# Designing a nanobody against a Streptomyces STAS domain-containing protein

Target, a STAS domain-containing protein from Streptomyces: MTSPASPHHPGAGSLPVIAPQGEFDYGSVPWLREQIDTAADAHGGVILDAGGITFIDSTVFTLILMTHQRTHLRIANLQPRLAQVFGVYGIDRVLNLYPTVDAARTA

Starting nanobody, numbered sequentially along the chain: QVQLQESGGGLVQAGGSLRLSCKASGIIIDLLTLTWYRQAPGKERELVALIVVIEYPHTVDSVKGRFTISRDNVQNTVYLEMNNLKPEDTAVYYCNAKYWSTFTGYWGQGTQVTVSS

Here is the predicted structure of the unmutated complex.
Amino acid sequence: MTSPASPHHPGAGSLPVIAPQGEFDYGSVPWLREQIDTAADAHGGVILDAGGITFIDSTVFTLILMTHQRTHLRIANLQPRLAQVFGVYGIDRVLNLYPTVDAARTA
Amino acid sequence: QVQLQESGGGLVQAGGSLRLSCKASGIIIDLLTLTWYRQAPGKERELVALIVVIEYPHTVDSVKGRFTISRDNVQNTVYLEMNNLKPEDTAVYYCNAKYWSTFTGYWGQGTQVTVSS
Repeated sequence: MTSPASPHHPGAGSLPVIAPQGEFDYGSVPWLREQIDTAADAHGGVILDAGGITFIDSTVFTLILMTHQRTHLRIANLQPRLAQVFGVYGIDRVLNLYPTVDAARTA
Repeated sequence: QVQLQESGGGLVQAGGSLRLSCKASGIIIDLLTLTWYRQAPGKERELVALIVVIEYPHTVDSVKGRFTISRDNVQNTVYLEMNNLKPEDTAVYYCNAKYWSTFTGYWGQGTQVTVSS
């Protein structure tokens, strides 16, 4: 992969935000991967506003982990129940988690 | 009764390699989330690697490129291949298996890995 192509890098508030809503499972993975990949590939990172995510299964969780290793992923507004699941696995110390989208933009 | 038994630990010189195994009995690992943790003296237990779905392994940044988690569902065993070991990798390594949808899980007794400089 080549070096950065542009001297005009977006500032801290310019990372794209995606805000999926509802429950996500293995059937959702292709759509969600495309949303994330498109945003991340175009901007070198993405903010996932997780405030509307009420459920994920293990395949969506795996997608999140793969995304973290591949690009700059910031996750905001993780609902308490999902935060508990992340904590059980110790992933909360691996991922870039923020209480709000604004916090994720300024990090 | 469900048991997870780690093996393969030991003393190794820096730069060396070890392969940890965790053999399960009393439960079939096929649909379980499998995790390796480690705990060095005076430190909290920390995640090293996990494999949630067949062929989707994850390792934490501190061991990325050096450690690989894998599973063999036929042998009912999960592995941690550790290469280019460093003194900071010294710890007791624990295997864990749990169902995704519950917090119920099983722990091994641990295997000591000691990396001499």

All structures and binding outcomes here are computed predictions, and none has been measured.

## 1. Changes in CDR1 and CDR2

Problem: Could Leu34→Thr, Val53→Pro and Tyr56→Val cost the binder some of its grip on the target?

Solution: Yes, the predicted grip loosens. Proline restricts the CDR2 backbone, and the other changes remove bulk. Neither design has a reliable pose, so contacts cannot explain the loss. The starting design remains the parent sequence, the best so far.

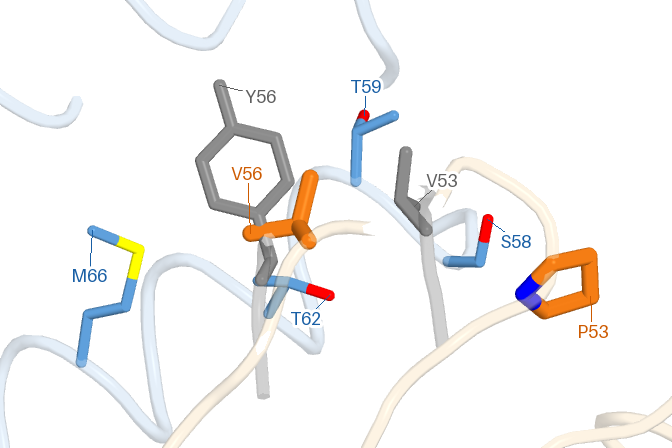
Tyr56→Val and Val53→Pro near target Ser58, Thr59, Thr62 and Met66, with old side chains gray, new ones orange and target residues blue. These views use one predicted model apiece and draw its polar contacts as dashes; only those that persist from model to model count as bonds in the text.

## 2. Changes in CDR2

Problem: What do Leu50→Ala and Tyr56→Thr do to predicted binding?

Solution: Decline. Both shrink a side chain and leave less surface to bury, though placement on the target is too uncertain to confirm that explanation.

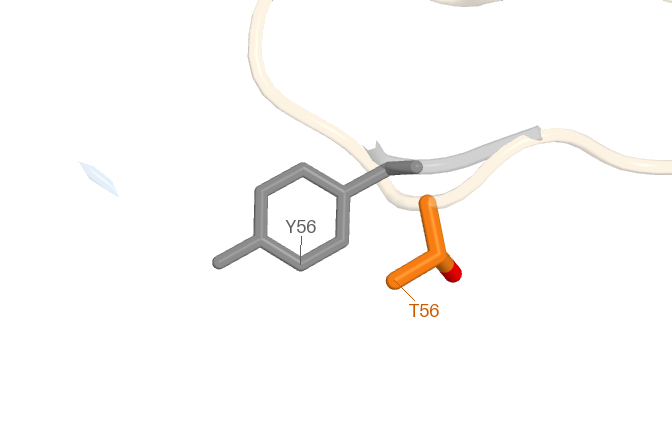
Tyr56→Thr, with the old binder laid onto the new pose and no target residue close enough to draw.

## 3. Changes in CDR3

Problem: What is the expected binding outcome of Lys98→Arg and Trp100→Phe?

Solution: Probably diminished binding. These conservative changes keep a positive charge and an aromatic ring, and the binder still finds no convincing position.

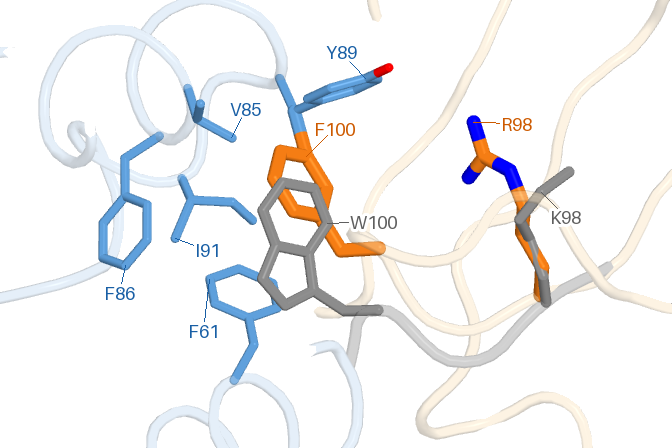
Trp100→Phe and Lys98→Arg near target Phe61, Val85 and Tyr89, with the old binder laid onto the new pose.

## 4. Changes in CDR2 and CDR3

Problem: Is the predicted effect of Leu50→Phe, Tyr56→Phe and Phe103→Tyr on affinity positive, negative, or null?

Solution: Negative. CDR2 gains a ring and loses a hydroxyl, while CDR3 gains a hydroxyl. No dependable contacts emerge to show which matters.

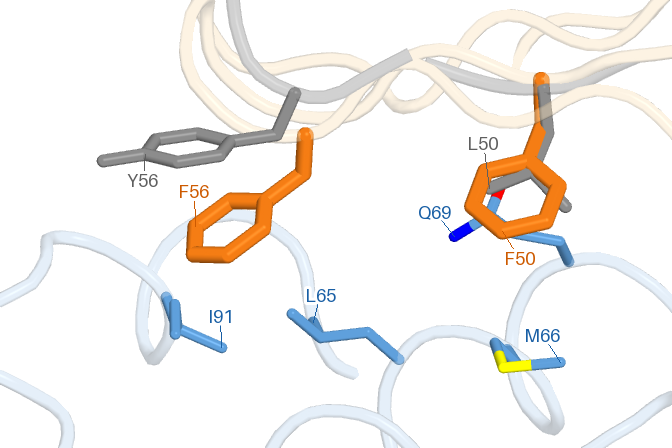
Tyr56→Phe and Leu50→Phe near target Leu65, Met66, Gln69 and Ile91, with the old binder laid onto the new pose.

## 5. Changes in CDR2 and CDR3

Problem: True or false: with Leu50→Asp and Lys98→Tyr, the binder no longer binds as well as the parent sequence.

Solution: True, it is predicted to bind less well. A hydrophobic position becomes charged and a charged one aromatic, with the pose still unresolved.

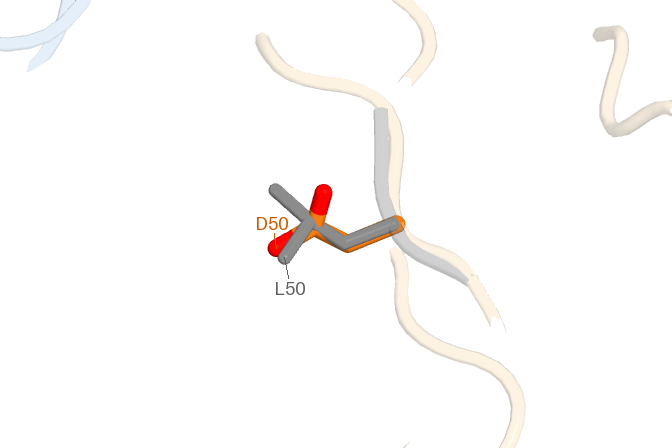
Leu50→Asp, with the old binder laid onto the new pose and no target residue within drawing range.

## 6. Changes in CDR2 and CDR3

Problem: Classify predicted binding with Val52→Ser, Tyr56→Ser and Trp100→Phe as increased, decreased, or unchanged.

Solution: Decreased. The serines make CDR2 more polar and less bulky, which may cost packing surface, but there is no trustworthy interface to inspect.

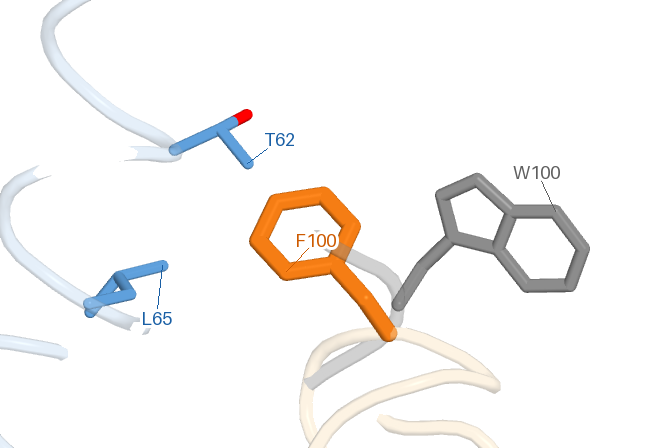
Trp100→Phe near target Thr62 and Leu65, with the old binder laid onto the new pose.

## 7. Changes in CDR1 and CDR2

Problem: Could Thr33→Trp, Val52→Leu and Tyr56→Gln weaken the binder's hold?

Solution: Yes, the modelled hold weakens. Larger hydrophobic side chains at 33 and 52, combined with an amide at 56, do not settle the binder into place.

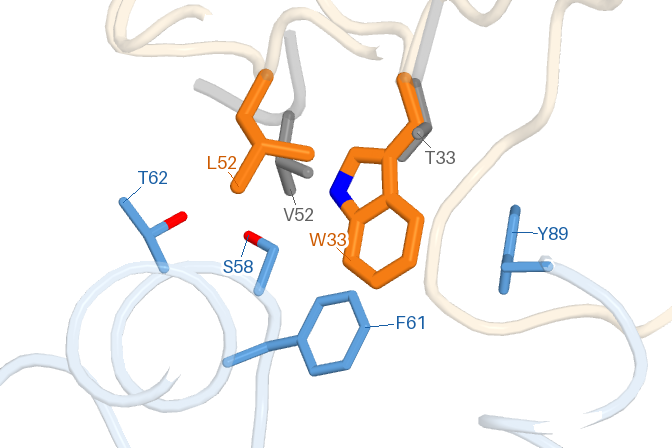
Thr33→Trp and Val52→Leu near target Ser58, Phe61, Thr62 and Tyr89.

## 8. Changes in CDR2 and CDR3

Problem: Describe the predicted binding consequence of Tyr56→Met and Phe103→Asn.

Solution: Decline. Aromatic rings give way to a flexible chain and a small amide. With the docking uncertain, neither can be blamed individually.

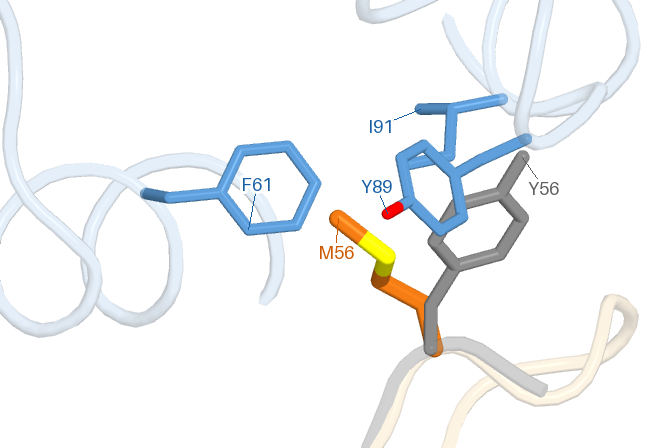
Tyr56→Met near target Phe61, Tyr89 and Ile91, with the old binder laid onto the new pose.

## 9. Changes in CDR2 and CDR3

Problem: What outcome is expected from Leu50→Arg and Tyr99→Leu?

Solution: Probably diminished binding. Position 50 takes a positive charge and 99 loses its ring, without producing a credible pose. The parent sequence is still the starting design.

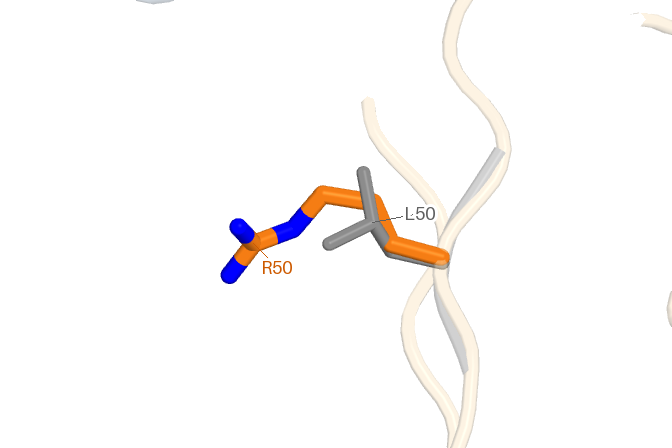
Leu50→Arg, with the old binder laid onto the new pose and no target residue near enough to show.

## 10. Changes in CDR2 and CDR3

Problem: Do His58→Tyr and Trp100→Phe have a positive, negative, or null effect on predicted affinity?

Solution: Positive, and strongly so. A well-defined pose appears. Binder Tyr58 lies against Leu65 and Gln69 on a target helix. Binder Phe100 nestles among target Asp57, Ser58, Phe61, Val85 and Tyr89, a partly hydrophobic site that plausibly suits a nonpolar ring.

Phe100 also appeared in candidates 3 and 6, so it does not guarantee a gain, and Tyr58 has not been tested alone. Both enter the parent sequence.

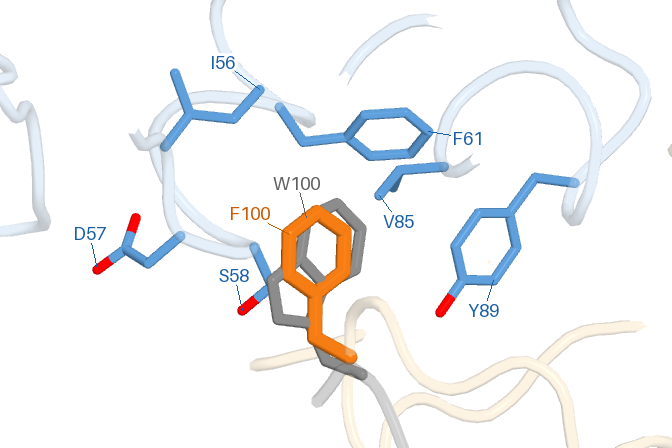
Trp100→Phe among target Ile56, Asp57, Ser58, Phe61, Val85 and Tyr89.

## 11. Changes in CDR2 and CDR3

Problem: True or false: with Ile54→Asp and Lys98→Arg, the binder falls behind the parent sequence.

Solution: False; it is predicted to bind better now. Binder Arg98 rests on target Val88 and Tyr89, as lysine did, and neither side chain at 54 makes a lasting contact. The contacts leave the gain unexplained, although arginine's flat guanidinium group may pack better there. Both changes are kept.

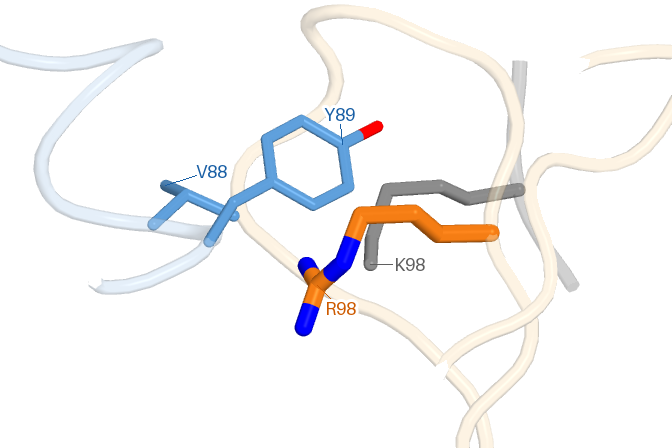
Lys98→Arg beside target Val88 and Tyr89.

## 12. Changes in CDR3

Problem: With Arg98→Trp and Phe100→Ser, is predicted binding increased, decreased, or unchanged?

Solution: Decreased, sharply, and the pose becomes unreliable. Serine is probably too small to fill the ring's site by target Phe61, Val85 and Tyr89. Rigid tryptophan may also fit poorly where arginine lay on target Val88 and Tyr89.

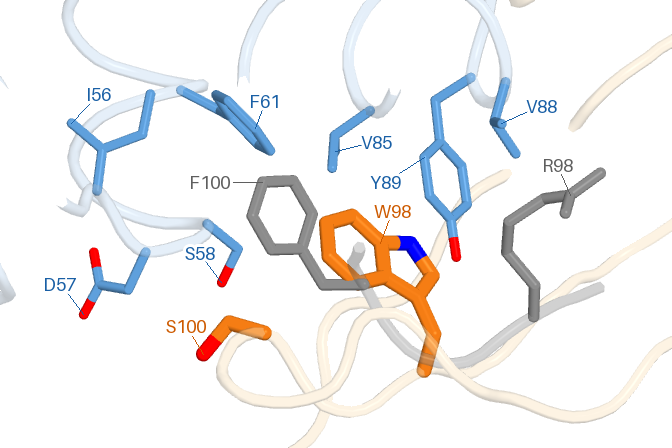
Phe100→Ser and Arg98→Trp near target Phe61, Val85, Val88 and Tyr89.

## 13. Changes in CDR2 and CDR3

Problem: Could Val52→Trp and Arg98→Phe cost the binder some of its grip?

Solution: Yes, the predicted grip loosens greatly, and no clear pose survives. Binder Val52 sat against target Ser58 and Phe61, where tryptophan may lack room. Arginine's packing on target Val88 and Tyr89 is also given up, so either change could be responsible.

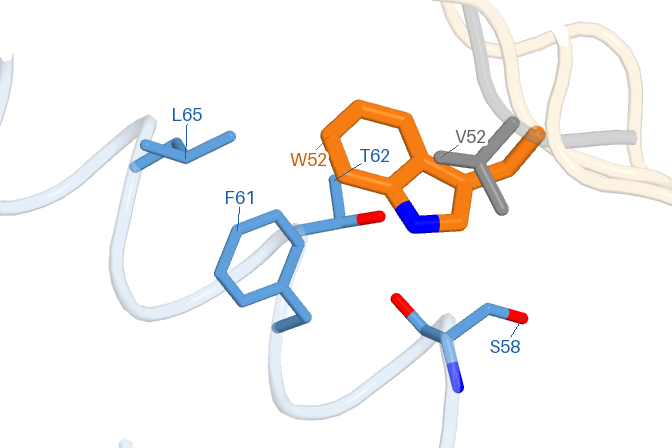
Val52→Trp near target Ser58, Phe61, Thr62 and Leu65.

## 14. Changes in CDR2 and CDR3

Problem: Which verdict describes the predicted binding consequence of Tyr56→Phe and Phe100→His?

Solution: Decline. The drop is large. Binder Phe56 fails to keep tyrosine's contacts with target Thr62 and Met66. His100 still touches target Ser58 and Phe61 and hydrogen-bonds to Tyr89, but no longer packs against Asp57 or Val85. Binder Leu50 also loses target Phe61. The hydrogen bond apparently cannot repay so much lost packing.

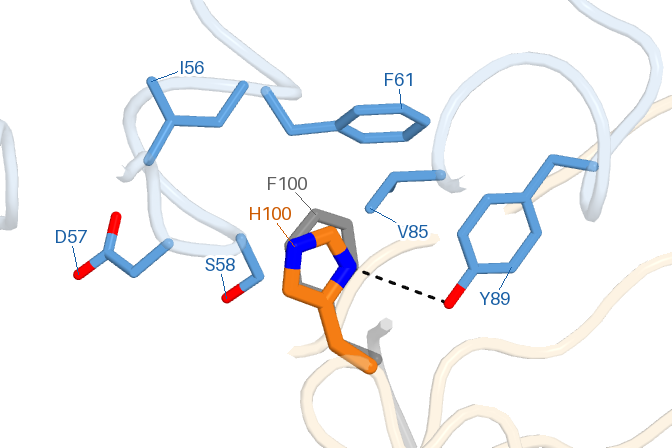
Phe100→His among target Asp57, Ser58, Phe61, Val85 and Tyr89.

## 15. Changes in CDR1, CDR2 and CDR3

Problem: What is the expected binding outcome of Thr35→Arg, Tyr58→Lys and Arg98→Lys?

Solution: Probably much diminished binding, with no settled pose. Binder Thr35 only grazed target Tyr89, and arginine may crowd that spot. Lysine at 58 removes the ring that covered target Leu65, Gln69 and Val94. Lys98 supported a good pose in candidate 10, making it the least likely cause.

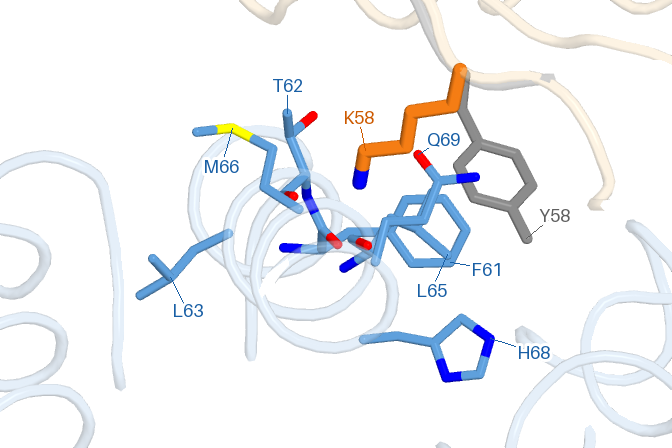
Tyr58→Lys near target Leu65, Met66 and Gln69, with the variant laid onto the earlier design's pose.

## 16. Changes in CDR2 and CDR3

Problem: Is the modelled effect of Tyr58→Arg and Ser101→Asp on affinity positive, negative, or null?

Solution: Negative, by a wide margin, and the pose is again in doubt. Charges replace binder Tyr58, which lay on target Leu65, Gln69 and Val94, and binder Ser101, which touched target Val85. Such largely hydrophobic neighbors probably offer little compensation for stripping water from a charge.

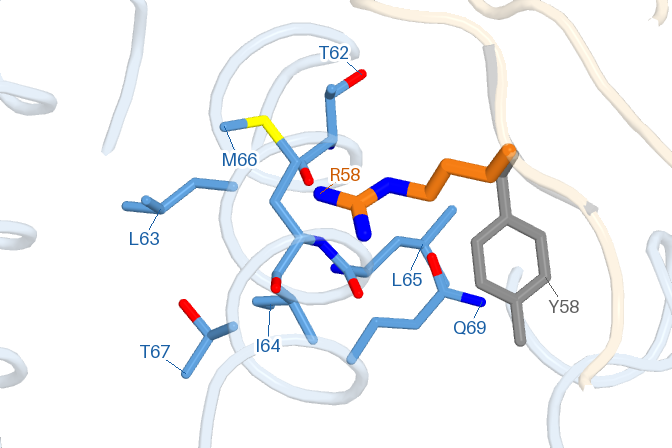
Tyr58→Arg near target Thr62, Leu65, Met66 and Gln69, with the variant laid onto the earlier design's pose.

## 17. Changes in CDR3

Problem: True or false: with Tyr99→Phe and Phe100→Leu, the binder no longer matches the parent sequence.

Solution: True, it is predicted to bind less well. Binder position 99 just brushes target Tyr89 either way. Leu100 keeps target Asp57, Ser58, Phe61 and Tyr89 but loses Val85, suggesting that leucine has suitable chemistry but fills the site less completely.

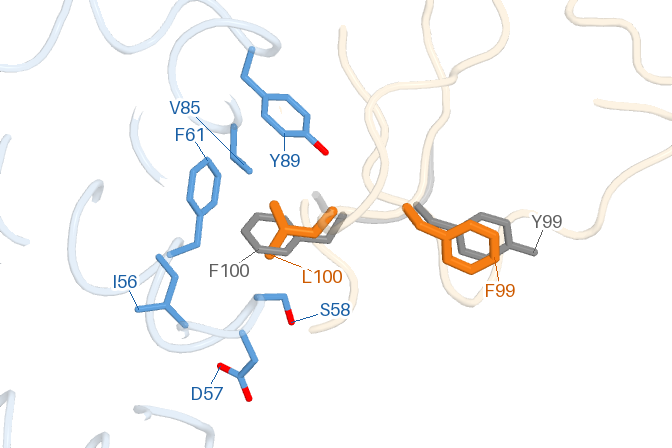
Phe100→Leu and Tyr99→Phe near target Ser58, Phe61, Val85 and Tyr89.

## 18. Changes in CDR2

Problem: Classify predicted binding with Val52→Tyr and Glu55→His as increased, decreased, or unchanged.

Solution: Decreased, steeply, with no dependable pose. Binder Glu55 only skimmed target Thr59 and Thr62, whereas Val52 pressed on target Ser58 and Phe61. As in candidate 13, a ring at 52 may be too bulky, though losing glutamate's charge could also matter. Candidate 11 remains the parent sequence.

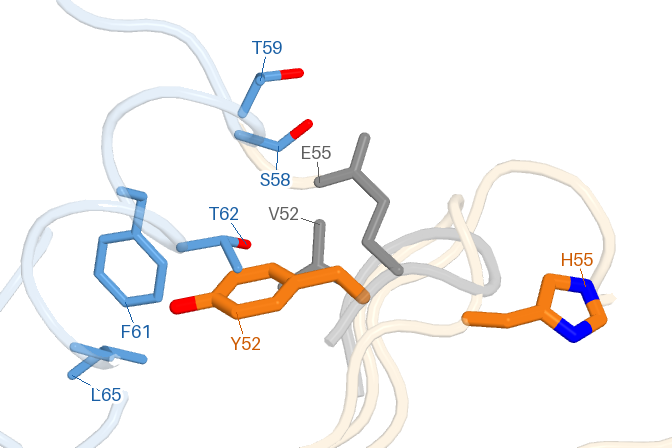
Val52→Tyr and Glu55→His near target Ser58, Thr59, Phe61 and Thr62, with the variant laid onto the earlier design's pose.

## 19. Changes in CDR1 and CDR2

Problem: Could Thr33→Val, Val52→Ala and Tyr56→Val cost the binder some of its grip?

Solution: No, the predicted grip tightens. Binder Val33 keeps threonine's contact with target Tyr89, now with a wholly nonpolar side chain. Ala52 retains target Ser58 but releases Phe61, and Val56 retains target Thr62 but releases Met66.

Elsewhere, binder Thr35 now packs against target Tyr89, and binder Phe100 reaches target Ile56. Smaller CDR2 side chains may let the surfaces sit closer, although no change is isolated. All three are kept.

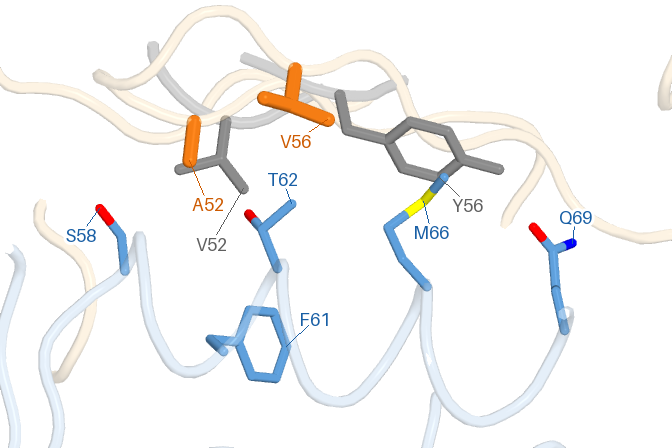
Tyr56→Val and Val52→Ala near target Ser58, Phe61, Thr62 and Met66.

## What this target wants from a binder

Candidate 19 is the best design overall, with a confidently modelled interface and far better predicted binding than the start.

Its sequence: QVQLQESGGGLVQAGGSLRLSCKASGIIIDLLVLTWYRQAPGKERELVALIAVDEVPYTVDSVKGRFTISRDNVQNTVYLEMNNLKPEDTAVYYCNARYFSTFTGYWGQGTQVTVSS

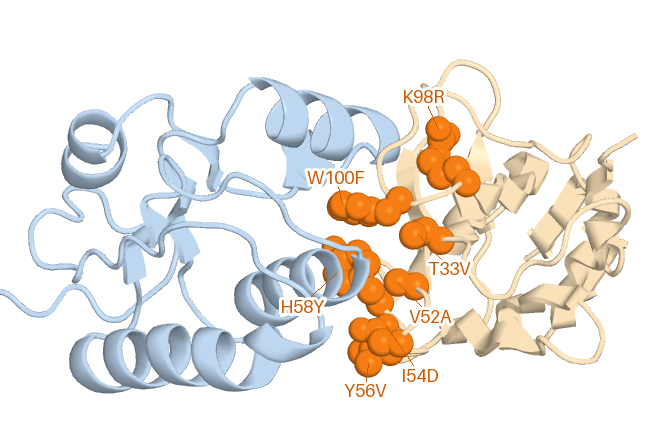
The whole final complex, with the target pale blue, the binder pale orange and side chains that differ from the start as orange spheres.

The predictions favor a binder that covers the helical surface around target Phe61 and Tyr89. At its center they favor phenylalanine at binder position 100, whose ring packs among target Ile56, Asp57, Ser58, Phe61, Val85 and Tyr89 while its backbone hydrogen-bonds to Tyr89. Binder Val33, Thr35, Tyr37, Leu50 and Arg98 also surround that target tyrosine, with Tyr37 hydrogen-bonding to its backbone. Binder Arg98 and Phe103 cover target Val88.

In CDR2, the favored combination is compact side chains at 52 and 56, against target Ser58 and Thr62, with tyrosine at 58 across target Leu65, Met66 and Gln69. Polar contacts, never varied here, complete the interface: binder Glu44 forms a salt bridge with target Arg93, while binder Asp61 and the backbone of binder Thr59 hydrogen-bond to target Gln69.

The predictions disfavor smaller or more polar replacements for Phe100, rings at 52 or 98, and positive charges at 58. Because every candidate combines changes, these preferences are inferences from the overall pattern.